# Fitting a minibinder to a Lactobacillus GTP pyrophosphokinase

The binder covered a stretch of β-sheet on GTP pyrophosphokinase from Lactobacillus, along with neighbouring helices and loops. Its single strand lay between two target strands, facing hydrophobic side chains, while its second helix crossed a patch rich in arginine and lysine.

Target sequence, possibly one domain of the enzyme: MNIYGKYEPTLHQILDDFTTQLVNLNKSYQENYHENLFEHLNGRIKTQKSMIEKCQRKNLPVTPYSALRENRDSICVRIVCNFIDDIYTCINLIEKMSDIEIVTKKDYITNAKPNDYRSYHFIIFFPNFIF

Starting binder, 83 residues: NPPPLFQATVYLQEGPGRRGYSAEQYARFVEEFIEELIEGLANLELKFLKGELSEEEYEEIRRDMEDDLDRLREEREELERRQ

Folding the sequences together gives this model.
Amino acid sequence: MNIYGKYEPTLHQILDDFTTQLVNLNKSYQENYHENLFEHLNGRIKTQKSMIEKCQRKNLPVTPYSALRENRDSICVRIVCNFIDDIYTCINLIEKMSDIEIVTKKDYITNAKPNDYRSYHFIIFFPNFIF
Amino acid sequence: NPPPLFQATVYLQEGPGRRGYSAEQYARFVEEFIEELIEGLANLELKFLKGELSEEEYEEIRRDMEDDLDRLREEREELERRQ
């Protein structure tokens, strides 16, 4: 039995639906502006091994509840843009998607120093998928 | 207990500044990102030791960067399996 239990098929469905929306967003942007909004999209379900190790590091029970509520990265998506301005354009467009709710935004780009961490984080919630 | 939630973490970042790249070029980019993130963790610690960050700020940023590094290493492993 894996750590995601009966919820694993739903995680894959959400990932597929969300990444399809992002692909369509990029395609629409290309059609309107003749430029890609982003150059690379990687979507993944955190592996069972990695999620178990994370639960253990955080002293959490190895359960679906820990994996899906206490840890917010069972679904992980990486979007790689050419330019910083494209990142903020992408953020604005994602915020307009009707089937998600933004829980947390963390802007490490504005606070970055040379050779420091330069990333922007969303944590998003998918309200239309119910356990 | 409240029900489990379906959540995702989305990382947005700047790439190498070129259009389209092969799987091999992306694998190299991921390696470079891992190296930059490791260096960034060291720089973050230096900022904390210089008093530029509170302990709470340092720990929050460090956790986020370590989580991203964990994800990048997992992504690297997948890219290596495909080669």

All structures and binding outcomes here were predicted by computer, and none was measured. Each mutant carried one replacement in the binder and was compared with the template, meaning the best design up to that point.

## 1. Gln13→Tyr

Gln13, on the binder's strand, hydrogen-bonded to target Arg78 and paired through its backbone with Ile79 and Cys81. Tyrosine was predicted to diminish binding, and the template stayed. The mutant kept those bonds and also touched target Ser119, so no lost contact explained the drop. A rigid ring may have fitted less comfortably than a flexible amide.

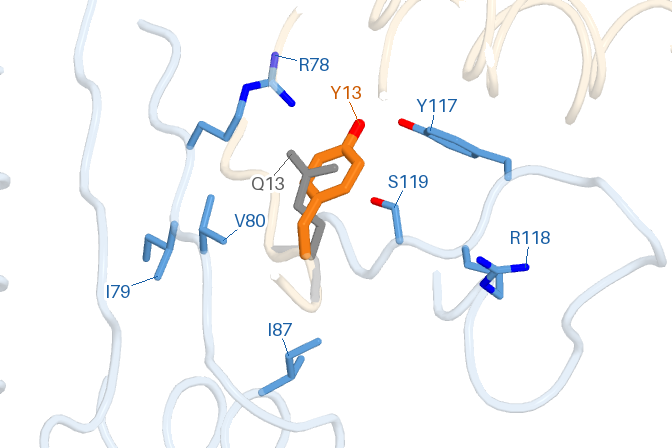
Gln13→Tyr near target Arg78, Ile79 and Ser119, with the old side chain gray, the new one orange and target residues blue. Throughout, dashed lines are the polar contacts of just the one model drawn; some don't hold up in repeat predictions, and the text doesn't count them.

## 2. Phe6→Ile

In the binder's opening loop, Phe6 nestled among target Tyr7, Thr10, Leu11, Ile14, Phe129 and Phe131. Computed binding hardly moved with isoleucine, which was not adopted. It reached only Thr10, Leu11 and Ile14, and a backbone bond to target Phe126 disappeared. Partial hydrophobic coverage apparently sufficed.

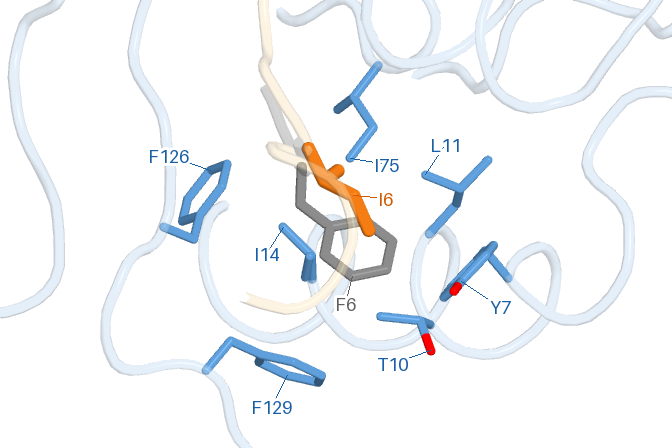
Phe6→Ile beside target Tyr7, Thr10, Leu11 and Ile14.

## 3. Phe29→Leu

Phe29, in the binder's first helix, rested on target Val80. The leucine mutant was about as likely to bind, by the model, so phenylalanine remained. Leucine met the same valine, suggesting that this contact did not require an aromatic ring.

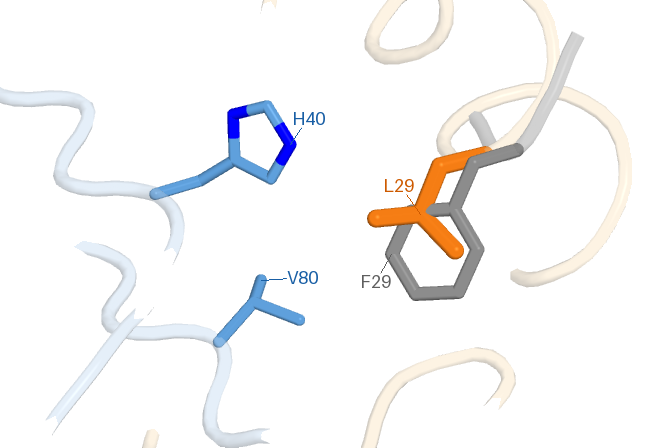
Phe29→Leu with target His40 and Val80.

## 4. Gln7→Ile

At the start of the binder's strand, Gln7 lay against target Arg72 and hydrogen-bonded to the backbone of Leu68. The modelled interaction was essentially unchanged, and the template stood. Isoleucine could not make that bond but touched target Arg72 and Phe125, perhaps trading a polar contact for a nonpolar one of similar worth.

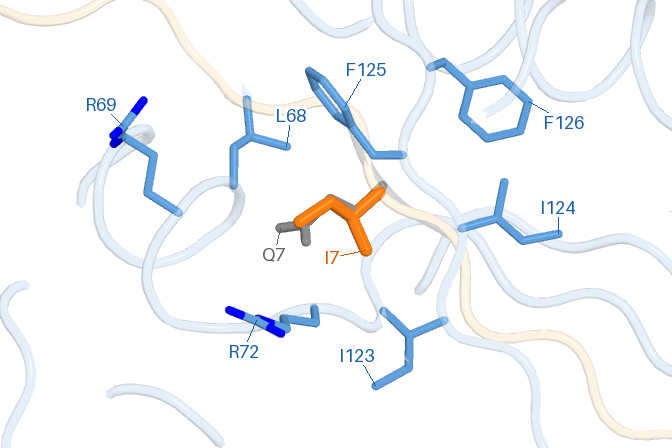
Gln7→Ile near target Leu68, Arg72 and Phe125.

## 5. Leu5→Ile

The binder's loop residue Leu5 leaned on target Arg69 and Phe125. Its isomer was predicted to leave binding about level and was set aside. Isoleucine kept both partners, so the position of the side-chain branch seemed to matter little.

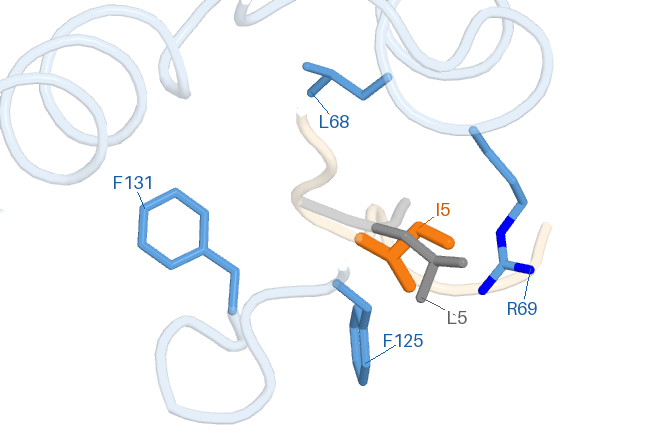
Leu5→Ile beside target Arg69 and Phe125.

## 6. Val10→Phe

Val10 pointed from the binder's strand into a hydrophobic pocket of target Phe18, Val77, Ile79 and Phe122. With phenylalanine, computed binding went down, and valine was retained. The ring reached further, to target Leu22 and Ile94, but binder Leu12 lost a backbone hydrogen bond to target Ser119. The extra bulk probably disturbed the strand's seating: touching more residues need not mean fitting better.

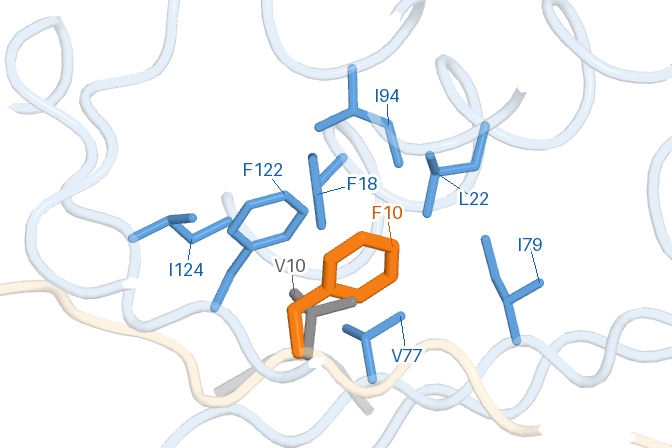
Val10→Phe among target Phe18, Leu22, Val77, Ile79, Ile94 and Phe122.

## 7. Tyr26→Leu

Tyr26, in the binder's first helix, lay against target His40. The model judged the leucine mutant less likely to bind, so it was dropped. Leucine still touched His40, although contacts shifted elsewhere, with binder Ile61 leaving target Tyr108. Tyrosine's broad ring and hydroxyl may have suited this partly polar surface better.

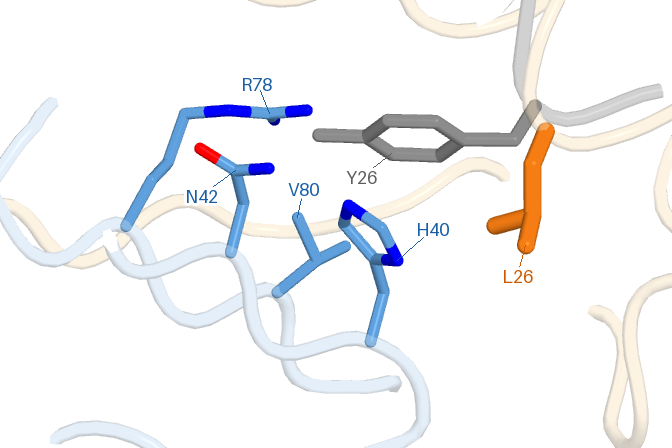
Tyr26→Leu near target His40, Asn42, Arg78 and Val80.

## 8. Leu5→Lys

Here a positive charge replaced binder Leu5, the neighbour of target Arg69 and Phe125. The modelled interaction held roughly steady, and leucine stayed. Lysine lost touch with Arg69 but still met Phe125, presumably through its hydrocarbon stem. Together with the isoleucine result, this suggested a permissive position.

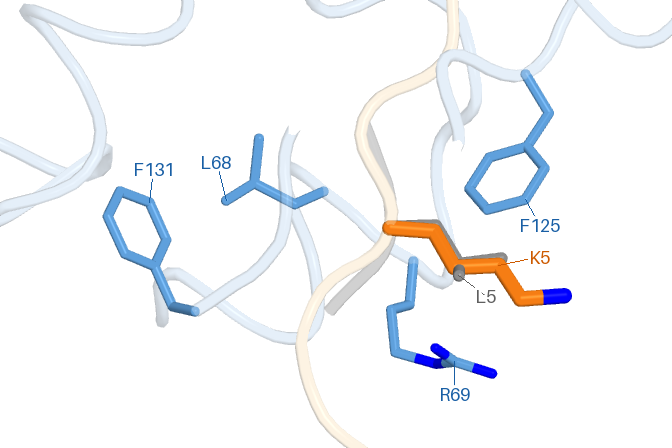
Leu5→Lys beside target Arg69 and Phe125.

## 9. Ile61→Thr

Ile61, in the binder's second helix, sat against target Tyr108. Threonine was predicted to boost binding, and this mutant became the template. It touched the same tyrosine without any new hydrogen bond, so the contacts left the gain unexplained. A smaller, more polar residue may simply have sat better beside the binder's acidic Glu60 and Asp64.

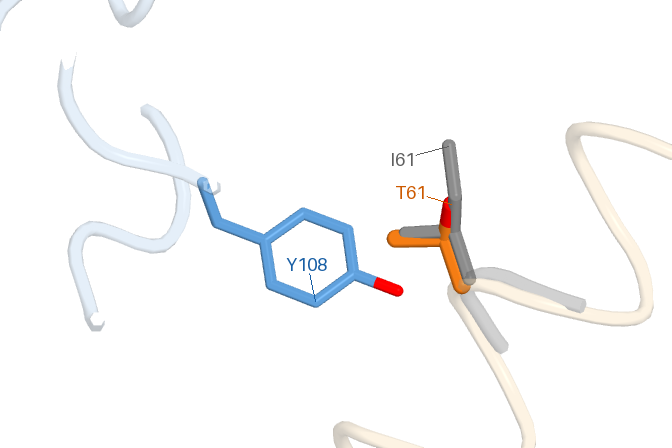
Ile61→Thr next to target Tyr108.

## 10. Glu75→Lys

Further along that helix, binder Glu75 touched target Asn42 and formed a salt bridge with Arg78. Computed binding went down sharply on reversing the charge, and the mutant was discarded. Lysine found no stable partner, and binder Arg71 now lay close to target Arg78. Losing an ion pair while adding positive charge to a basic patch was the likely cause.

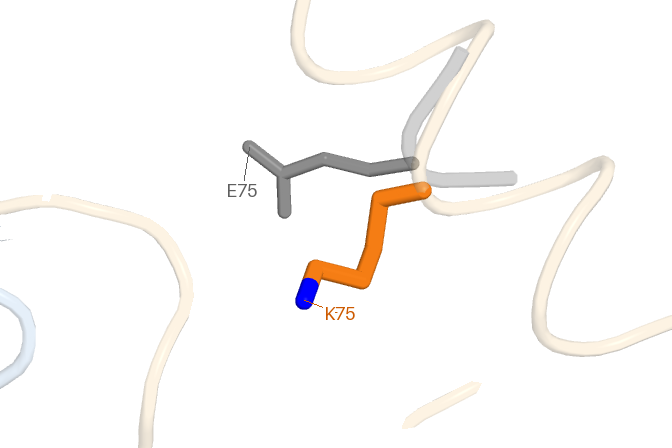
Glu75→Lys, with the old binder laid onto the new pose and no target residue near enough to be drawn.

## 11. Tyr11→Asn

Tyr11, midway along the binder's strand, paired through its backbone with target Val77 and Ile79 and pressed its ring against Arg78 and His121. The modelled interaction got stronger, so Asn11 joined Thr61 in the template. Asparagine preserved the pairing and the Arg78 contact while hydrogen-bonding to His121. A compact polar group probably suited this confined, polar site better than a ring.

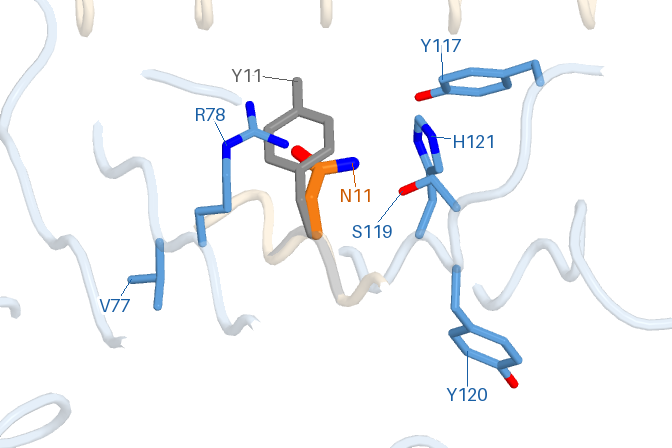
Tyr11→Asn near target Arg78, Ser119 and His121.

## 12. Leu72→Met

Leu72, in the binder's second helix, lay against target Arg78. By the model, methionine made binding neither more nor less likely, and it was not kept. It maintained the contact, as might be expected of another helix-friendly, nonpolar side chain of similar size.

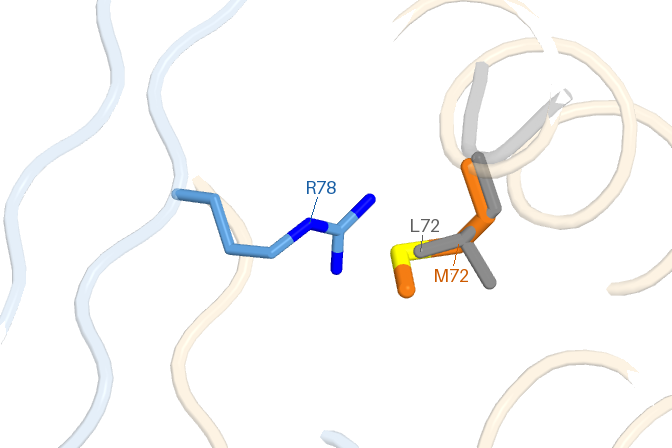
Leu72→Met against target Arg78.

## 13. Asn11→Asp

Binder Asn11 touched target Arg78 and hydrogen-bonded to His121. Computed binding was much the same with aspartate, so asparagine stayed. Aspartate held both contacts and added a salt bridge to Arg78. That arginine already had acidic partners on the binder, which may explain why another brought no clear benefit.

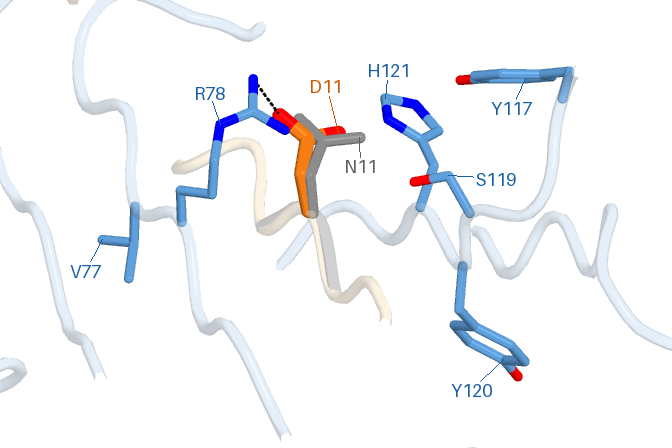
Asn11→Asp near target Arg78, Ser119 and His121.

## 14. Leu72→Pro

This replacement put proline in the binder's second helix, where Leu72 met target Arg78. It was predicted to diminish binding severely, and the template stood. Proline made no lasting target contact, and binder Thr9 lost its backbone pairing with target Arg72. Lacking a backbone NH, proline probably distorted the helix that presented the binder's acidic residues.

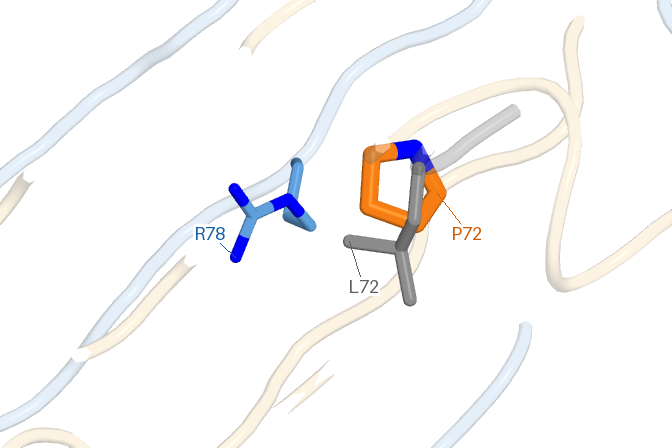
Leu72→Pro with target Arg78.

## 15. Asn11→Trp

Tryptophan took the place of binder Asn11, beside target Arg78 and His121. The modelled interaction got far weaker, leaving asparagine in place. Tryptophan still bonded to His121, but binder Val10 and Phe29 lost contact with target Val77 and Val80, respectively. Crowding was the likely problem, consistent with asparagine and aspartate faring best here, tyrosine less well and tryptophan poorly.

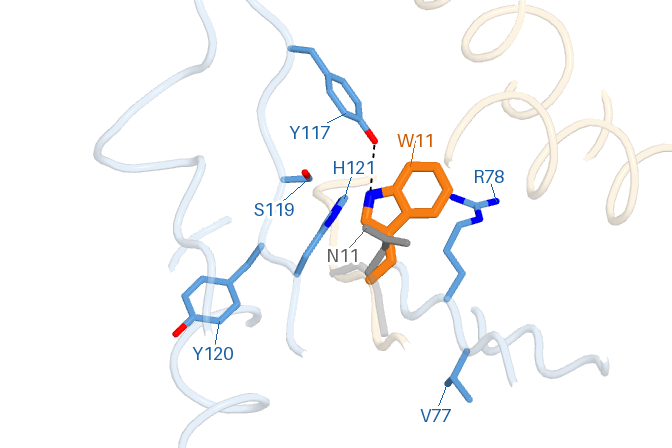
Asn11→Trp near target Arg78, Tyr117 and His121.

## 16. Tyr21→Met

In the loop after the binder's strand, the template's Tyr21 only grazed target His40 and Val80. The methionine mutant was more likely to bind, by the model, and became the template, carrying Thr61 and Asn11 with it. Methionine settled against target Glu39, His40 and Val80, while binder Tyr26 gained contact with Arg78. Its flexible chain probably followed the surface more closely than the ring had.

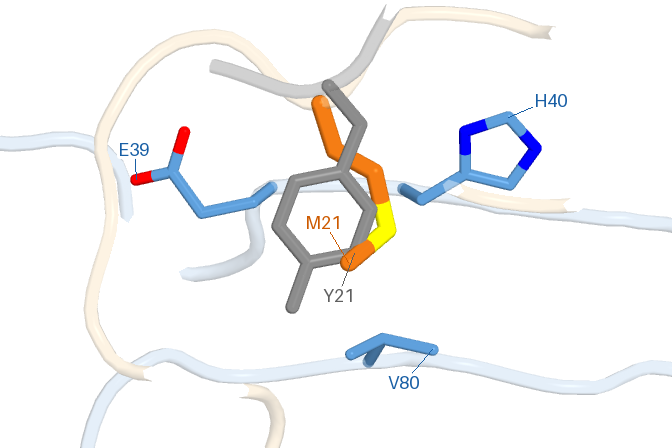
Tyr21→Met beside target Glu39, His40 and Val80.

## 17. Gln13→Tyr

In the updated template, binder Gln13 hydrogen-bonded to target Arg78 and touched Ser119. Computed binding went down with tyrosine, as it had before, and glutamine remained. Tyrosine kept both contacts and leaned on Arg78, but binder Asn11 lost its contact with that arginine and Tyr26 left target Val80. The ring may have crowded its neighbours.

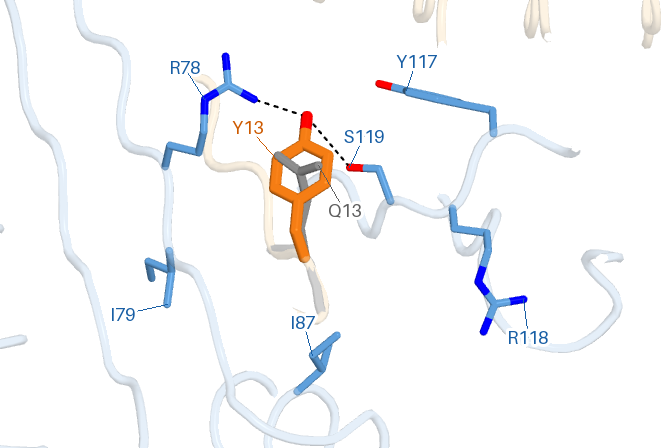
Gln13→Tyr near target Arg78, Arg118 and Ser119.

## 18. Thr9→Val

Thr9, on the binder's strand, paired with target Arg72, Ile75 and Val77 and also bonded its hydroxyl to the Arg72 backbone. Valine was predicted to make little difference to binding and was not adopted. It lost the bonds to Arg72, kept the remaining pairing and added contact with target Cys76. Its similar branched shape, well suited to strands, apparently sufficed.

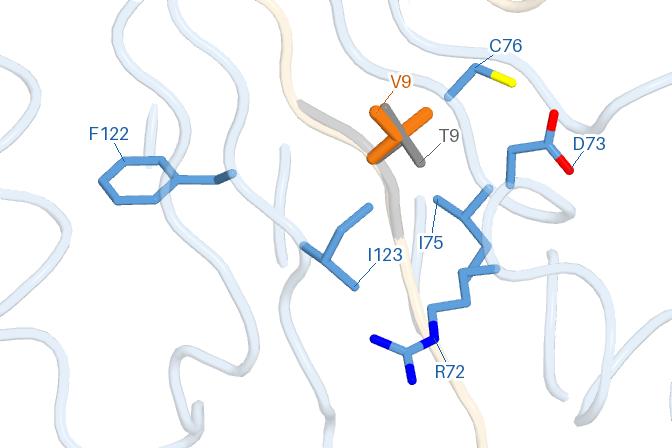
Thr9→Val among target Arg72, Asp73, Ile75, Cys76 and Ile123.

## 19. Phe6→Ile

Binder Phe6 still occupied the patch formed by target Tyr7, Thr10, Leu11, Ile14, Phe129 and Phe131. With isoleucine, the modelled interaction again stayed about the same, and the template was unchanged. This time only the Tyr7 and Phe129 contacts were lost, and the backbone bond to target Phe126 survived. Either hydrophobic side chain seemed adequate.

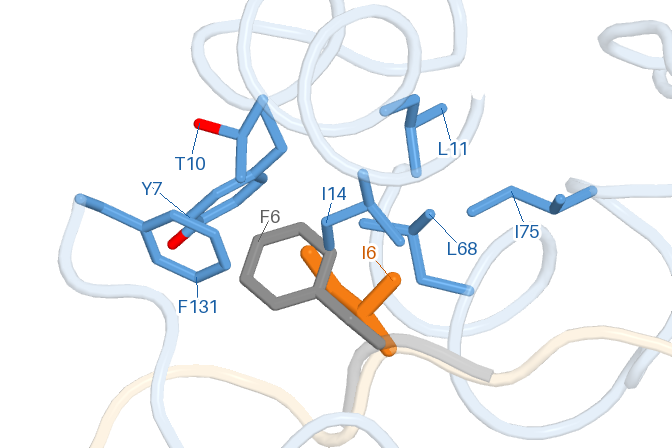
Phe6→Ile beside target Thr10, Leu11, Ile14 and Phe131.

## What this target wants from a binder

The best design combined Tyr11→Asn + Tyr21→Met + Ile61→Thr. It was far more likely to bind than the starting design, by the model, and its interface was predicted with confidence.

Final binder: NPPPLFQATVNLQEGPGRRGMSAEQYARFVEEFIEELIEGLANLELKFLKGELSEEEYEETRRDMEDDLDRLREEREELERRQ

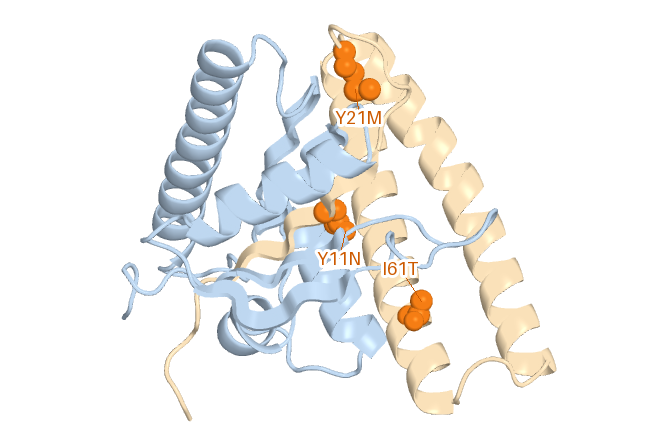
The whole final complex, with the target pale blue, the binder pale orange and side chains that differ from the start shown as orange spheres.

The predictions favored a binder strand paired with target Ile75 to Cys81 on one side and Tyr120 to Ile124 on the other. Its hydrophobic face used Ala8, Val10 and Leu12, although only position 10 was varied, and there valine outdid phenylalanine. The opposite face did best with modest polar side chains near target Arg78: asparagine or aspartate at binder position 11 and glutamine at 13.

Along the second helix, the modelled interface relied on acids meeting the target's basic residues. Binder Glu75 and Asp68 paired with target Arg78, while Glu60, Asp64, Asp67, Asp70 and Glu74 engaged other lysines and arginines. Of these acids, only Glu75 was tested. Leucine or methionine served at binder position 72, and threonine was preferred to isoleucine at 61. Over target His40 and Val80, the predictions favored binder Met21 and Tyr26. Binder positions 5, 6, 7, 9 and 29 tolerated the replacements tried without clear gain.

The changes to avoid, according to the predictions, were aromatic rings at binder positions 10, 11 and 13, leucine at 26, a positive charge at 75 and a proline within the helix at 72.